The surface covered by the binder combined a glycine-rich loop, neighbouring aromatic and aliphatic side chains, and charged residues on the flanking helices. It belonged to a macro domain-containing protein from a Saprospiraceae bacterium, and the binder was a 64-residue minibinder. All structures and binding effects described here were computed and should not be taken for experimental results.

Target sequence, possibly one domain of the protein: MYQIEKVQGDITRVHTDCIVNAANTWLHGGGGVDGAIHRAAGPELSAECAEYVQENGLLPTGNVMHTTGGDLPVKGVIHTVGPIYREHSPEEADRLLLSCYRNAMAMAESMHYRSIAFPNISTGIYGFPRERAAQLVCRGLKLWQSENWNFVSRVLLVCFDGENLAFYQKYCS

Starting binder sequence: SIVEFFKKLVELIKEKGLTKKKLGGEPYDIVGAMEKAYVELDDKEEKEELTKITYDFIDYLNNN

Predicted starting complex, target first:
Amino acid sequence: MYQIEKVQGDITRVHTDCIVNAANTWLHGGGGVDGAIHRAAGPELSAECAEYVQENGLLPTGNVMHTTGGDLPVKGVIHTVGPIYREHSPEEADRLLLSCYRNAMAMAESMHYRSIAFPNISTGIYGFPRERAAQLVCRGLKLWQSENWNFVSRVLLVCFDGENLAFYQKYCS
Amino acid sequence: SIVEFFKKLVELIKEKGLTKKKLGGEPYDIVGAMEKAYVELDDKEEKEELTKITYDFIDYLNNN
């Protein structure tokens, strides 16, 4: 059964087995956490992302793909595309956000990673309401704790700012 | 318009032969700005045109 931890910090500097990237569907580094990860990881990670798109097409919202960590202090990066909130019904946006977390957790387990760090997903320019996202993510992660996890034992929620951290403290206590 | 701005920017990059190597970290800033503009646009046709410009730019970067 995994433990859920919450911190404010820079996800590019955490030393979990893997980190999750809040990617775009093009898998090309952009702004925010995505840009920070691509810059810190260096060209190898970016090239793996480009190769994925060349072979498979775009990464759909809610889905995941895996790369090495490049120059990051992690064994791998799990890239996922969160919903752009206003493009969906609230219920569909909720489902898609949970799919990001669920699919990333499943991939980390399949890779035999013991620890995974998540940034905030979709709560920046993609417009997912911060409180709603925190409540939803905490509820999902707590629900899944009772499942059979052979490898993943530590989930770290890394917030760039204090507002998102405060919501996690409220709902994931 | 923001869509016309990005169209002209990509055209200029291609005309000057600026490759991924020569642009360094600027492709991340440019794609980030395109992504922000996409999210903020209301008009469906503008969103579709920006998507095409963004795909064209990324394809150029991957092949140059």

At the outset, the binder's second helix lay across the site. Its Y28 rested on target H28, G29, H38 and R39, its D29 formed a salt bridge with target R39, and its E35 sat among target N24, W26, I125 and Y126. The end of that helix and the following loop met target R86, while the third helix ran past target W26, H28 and L58. Each step mutated the working design, the best found up to that point, and was compared with it.

The first step, E35→D + E40→H, had a strongly negative binding outlook in the prediction. No reliable bound arrangement emerged. Binder E35 had hydrogen-bonded to target Y126, despite lying near the like charge of target D34, whereas E40 had engaged target R86 through its backbone. Aspartate is one methylene shorter than glutamate and may have failed to reach Y126, although the two mutations could not be separated.

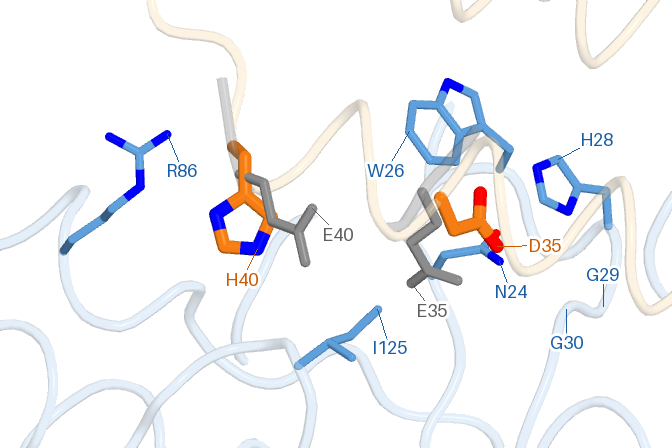
E35→D + E40→H near target N24, W26, R86 and I125, with old side chains in gray, new ones in orange and target residues in blue. The close-ups each come from a single predicted structure, whose polar contacts are dashed; some don't hold up in repeat predictions, and the text doesn't count them.

Judged against the working design, the P27→R variant had a much firmer predicted hold, and it was carried forward. The proline, early in the second helix, had only grazed target H28 and G29, and the arginine merely brushed H28. Nearby, however, the backbone of binder G25 gained a hydrogen bond to target R39, and binder V31 shifted from target W26 to G30. Removing the rigid proline plausibly let this end of the helix settle better.

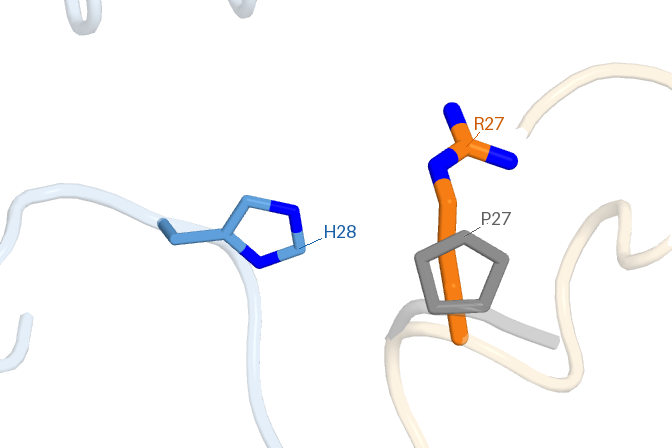
P27→R beside target H28.

With E35→G + I58→N, the binder was predicted to bind far less readily. The complex could no longer be modelled with confidence. Glycine removed the side chain that had touched target N24 and bonded to Y126, and it also tends to destabilize helices. Asparagine put a polar amide where binder I58, in the third helix, had covered target W26 and H28. Either loss could have been responsible.

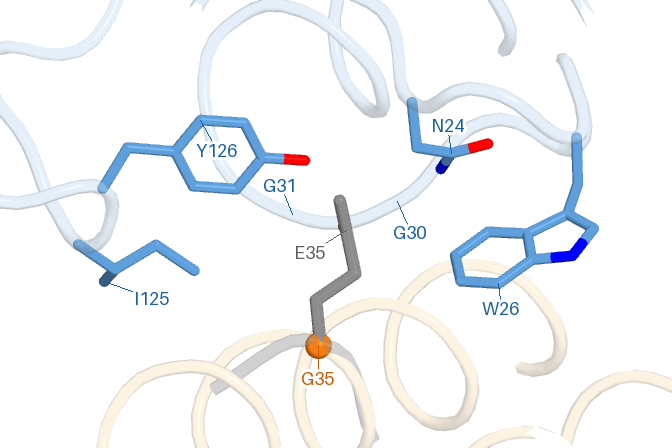
E35→G with target N24, W26, I125 and Y126.

For D29→E + G32→N, the predicted outlook was negative. The longer acid at binder position 29 kept the salt bridge to target R39. Further along the helix, asparagine pressed against target G30 and G31, which the glycine had scarcely reached, and the bond from binder G25 to target R39 disappeared. Added bulk may have nudged the helix away from the glycine-rich loop, though the longer acid could also have contributed.

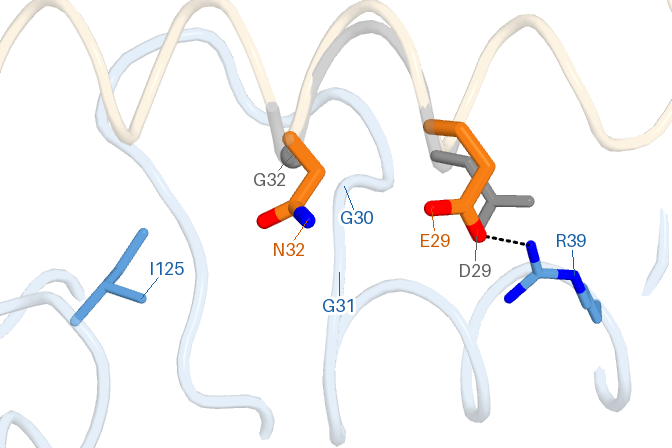
D29→E + G32→N with target G30, G31, R39 and I125.

Relative to the working design, V39→R gave a far looser modelled hold. The variant found no dependable position on the target. Binder V39, near the end of the second helix, had nestled against target I84 and Y126 while its backbone bonded to target R86. A long, positive side chain was probably ill suited to a hydrophobic patch bordered by another arginine.

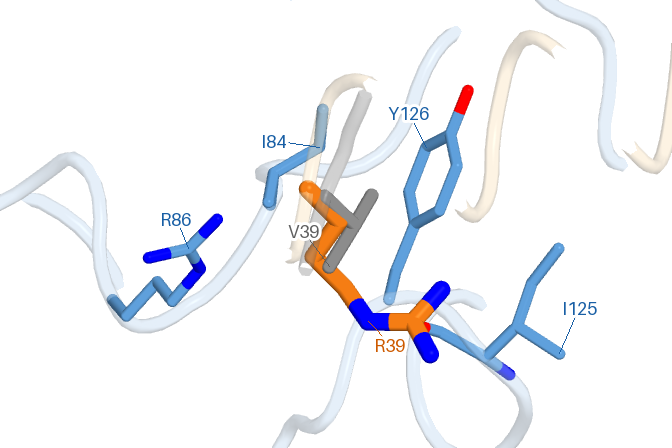
V39→R among target I84, R86, I125 and Y126.

Carrying E40→M, the binder was expected to bind about as before, and the mutation was not retained. Methionine made the same backbone hydrogen bond to target R86 as glutamate had. Because that bond needed no particular side chain, the negative charge here appeared dispensable.

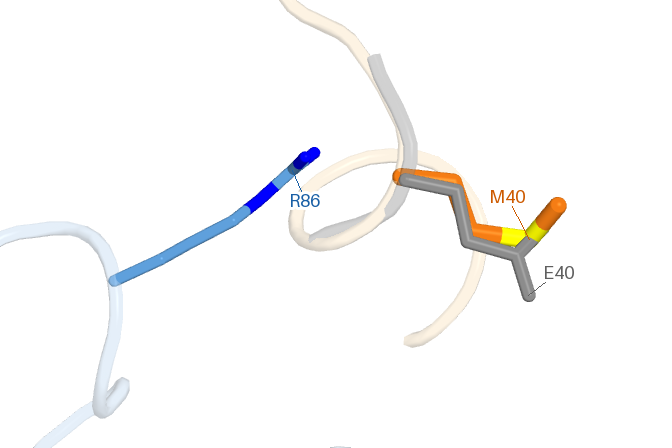
E40→M next to target R86.

The computed outlook for R27→S + T51→H was positive, and this variant became the working design. Serine, like arginine, only skimmed target H28. In the third helix, binder T51 had made no lasting contact, but histidine both leaned on target W26 and hydrogen-bonded to it. Binder E35, Y38 and Y55 also gained contact with that tryptophan, while V31 left target G30. Fuller enclosure of the indole ring was a plausible source of the gain, although neither mutation was tested alone.

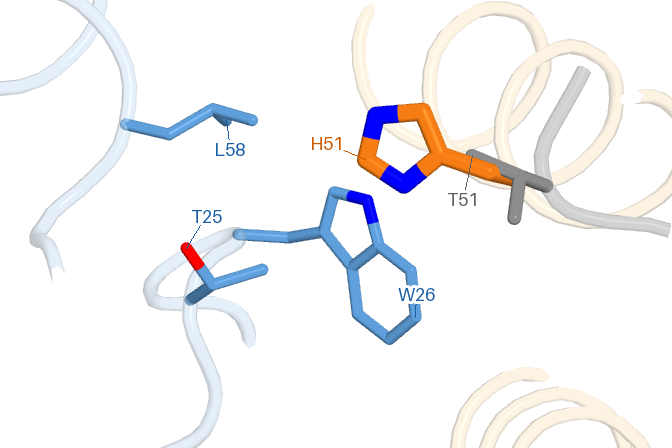
T51→H with target T25, W26 and L58.

Against this new working design, the predicted hold of G25→Q + Y28→W was much weaker. Glutamine at binder position 25 lost the backbone bond to target R39. Binder Y28 had fitted against target H28, G29, H38 and R39 and hydrogen-bonded to S46, whereas tryptophan retained only R39. The salt bridge from binder D29 also broke, and E35 lost its packing on target W26 and Y126. Such widespread losses suggested that one or both larger residues had displaced the helix.

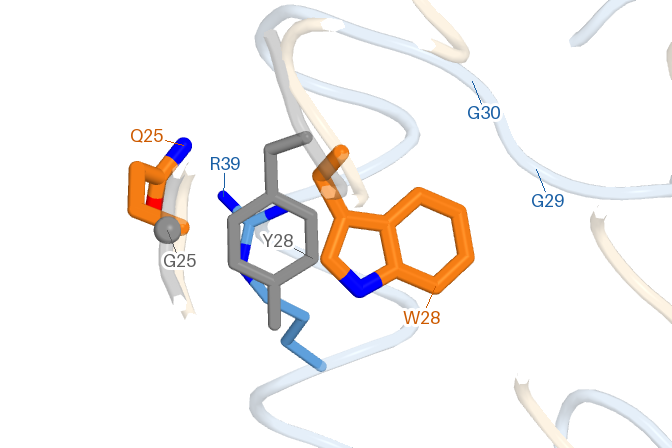
G25→Q + Y28→W near target G29, G30 and R39, with the old binder laid onto the new pose.

Once D42→N + T54→H was introduced, the binder was predicted to bind much less readily. In the loop after the second helix, asparagine replaced the salt bridge to target R86 with a hydrogen bond. Histidine at binder position 54 still touched target W26, but binder E35 and Y38 lost their packing on it and H51 lost its hydrogen bond. The bulkier ring may have crowded the tryptophan's other partners, though its effect was not isolated.

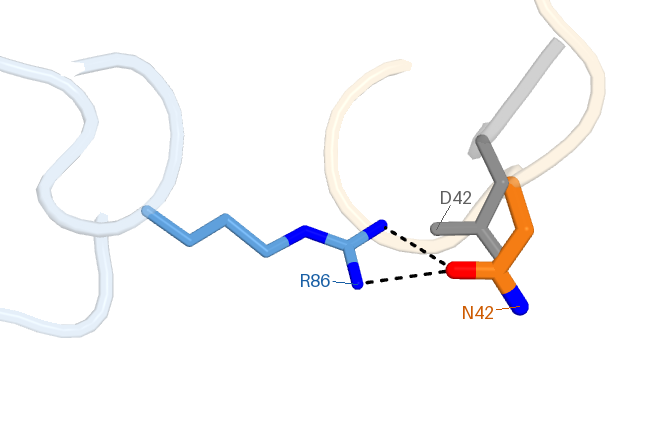
D42→N facing target R86.

The binding outlook for E40→A was computed to be neutral, leaving the working design unchanged. Even with the side chain cut back to a methyl group, the backbone bond to target R86 survived. This agreed with the methionine result and again pointed to the main chain as the useful part of this residue.

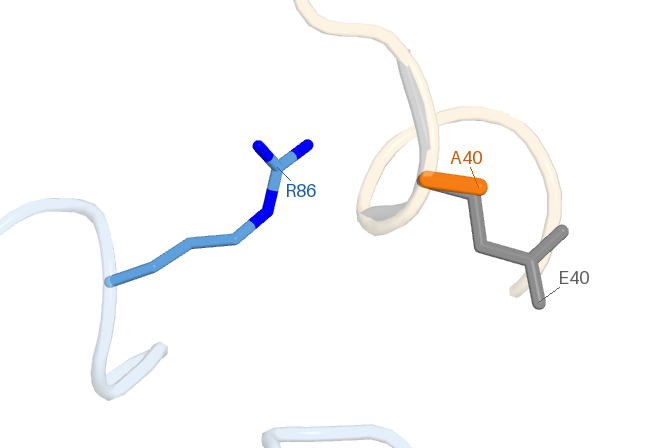
E40→A next to target R86.

Compared with the working design, K20→H + E35→M had a far looser predicted hold. Its placement on the target was uncertain. Binder K20, in a loop, had made only glancing contact with target H28 and S46, while E35 had been closely surrounded and bonded to target Y126. Methionine offered similar length without the carboxylate. Position 35 was thus the likelier cause, and all its replacements so far had accompanied large setbacks, although always alongside another mutation.

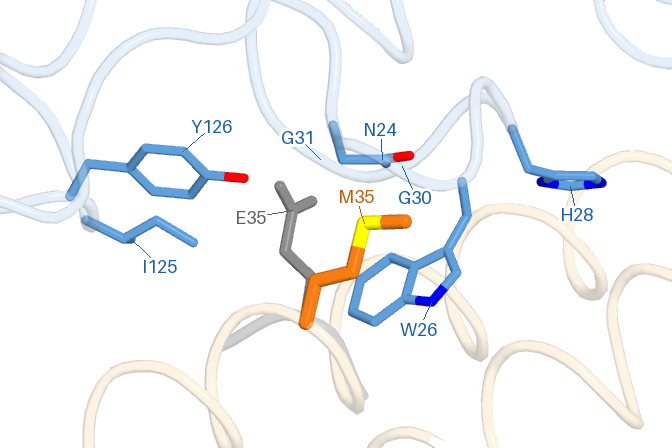
E35→M near target N24, W26, I125 and Y126, with the variant laid onto the earlier design's pose.

With D29→S + E40→Y, the binder was expected to bind far less readily. Serine reduced the salt bridge with target R39 to a hydrogen bond, while tyrosine preserved the backbone bond to target R86. Since binder position 40 had tolerated methionine and alanine, the lost charge at position 29 was the more natural explanation, but a penalty from the large aromatic ring could not be excluded.

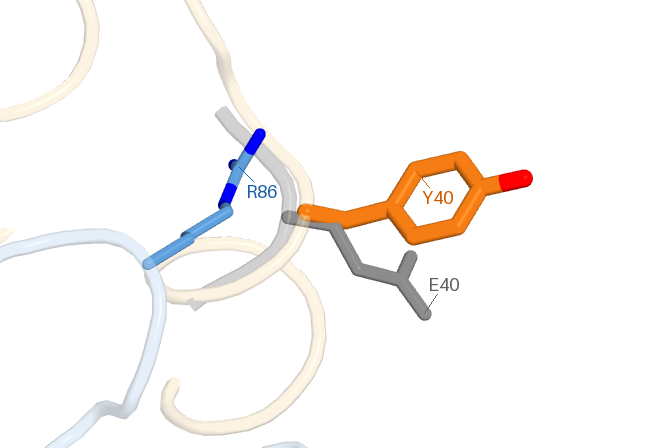
E40→Y next to target R86.

The modelled outlook for D42→L + N62→Q was strongly negative. Leucine gave up the salt bridge and hardly reached target R86. Near the end of the third helix, binder N62 had rested on target A50, whereas glutamine only brushed A50 and H28. Binder L41 also lost its backbone bond to target R86, and Y38 came away from target W26. Both ends of the interface were disturbed, so the cost could not be assigned to either mutation.

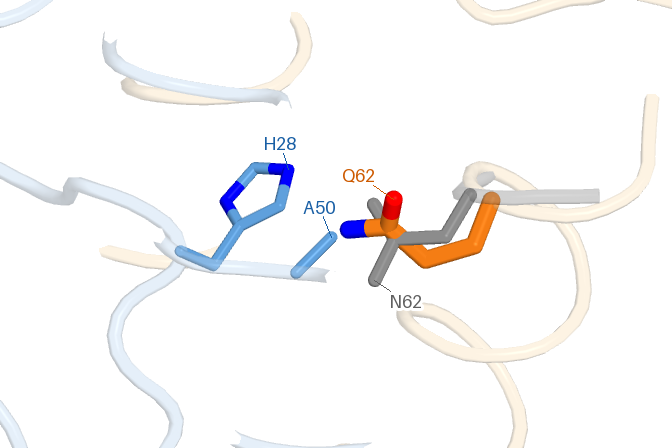
N62→Q with target H28 and A50.

Set beside the working design, E40→M + D42→I had a predicted hold that was neither firmer nor looser, and it was not adopted. Methionine kept the backbone bond to target R86, but isoleucine lost the salt bridge and made little contact. That bridge therefore appeared nonessential. The earlier setbacks involving binder position 42 more likely reflected the accompanying mutations or the particular replacements than the loss of charge alone.

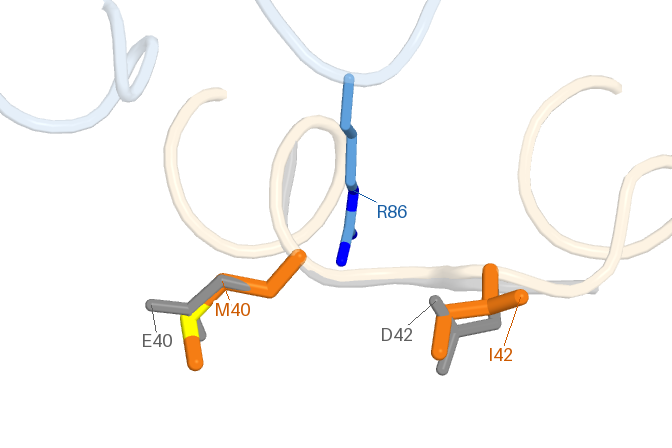
E40→M + D42→I beside target R86.

Bearing T54→V + Y55→L, the binder was predicted to bind more readily, and both mutations were kept. Valine preserved threonine's branched shape and its contact with target W26 while exchanging a hydroxyl for a methyl group, which should suit an indole neighbour. Leucine touched target W26 and L58 more lightly than tyrosine had, and binder N62 left target A50. The contacts alone did not explain the gain, which may have come from a more hydrophobic, less crowded fit.

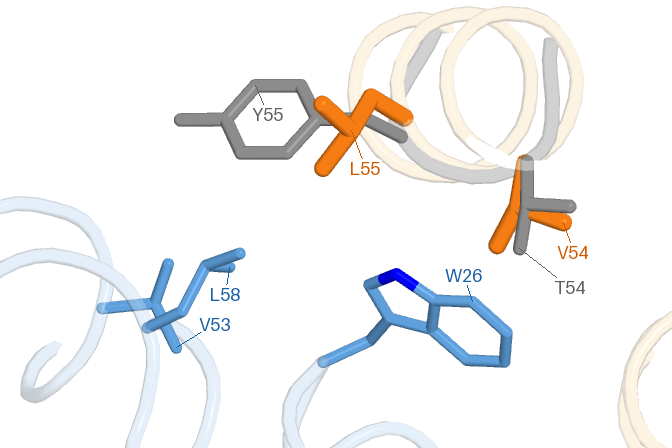
T54→V + Y55→L with target W26, V53 and L58.

For H51→S + D59→N, the predicted binding outlook was negative. Serine still touched and hydrogen-bonded to target W26, and binder position 59 had no persistent contact in either form. The losses lay elsewhere, as binder Y28 no longer bonded to target S46, K36 left target I125, and L61 left target H28. A slight repositioning of the binder was possible, but the local contacts gave no clear cause.

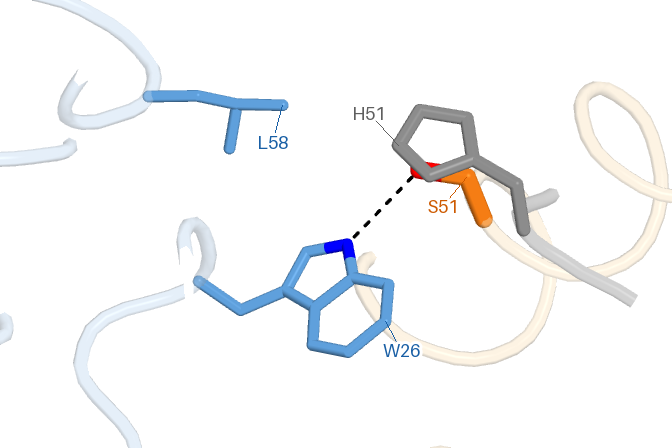
H51→S with target W26 and L58.

The best design overall was therefore the one reached with T54→V + Y55→L. It differed from the start by P27→S + T51→H + T54→V + Y55→L, was predicted to bind far better, and had a confidently modelled interface.

Final binder sequence: SIVEFFKKLVELIKEKGLTKKKLGGESYDIVGAMEKAYVELDDKEEKEELHKIVLDFIDYLNNN

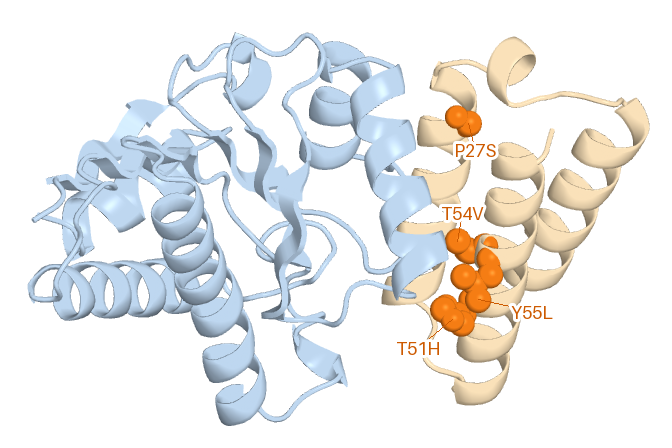
The whole final complex, with the target in pale blue, the binder in pale orange and the side chains that differ from the start as orange spheres.

Taken together, the predictions favored a binder that surrounded target W26, using Y38, a hydrogen-bonding histidine at 51, compact valine at 54 and hydrophobic I58, with leucine accepted at 55. Along the second helix, they favored tyrosine at 28 against target H28 and H38, an acid at 29 for target R39, glutamate at 35 for target Y126, and a small hydrophobic residue at 39 against target I84 and Y126. Target R86 seemed to need the backbone of binder residues 39 to 41 more than an acidic side chain at 40 or 42. The clearest things to avoid were proline at 27 and arginine at 39. On the weaker evidence of paired mutations, the predictions also disfavored replacing E35, removing the charge at 29, and adding bulk at binder positions 25, 28, 32 or 54.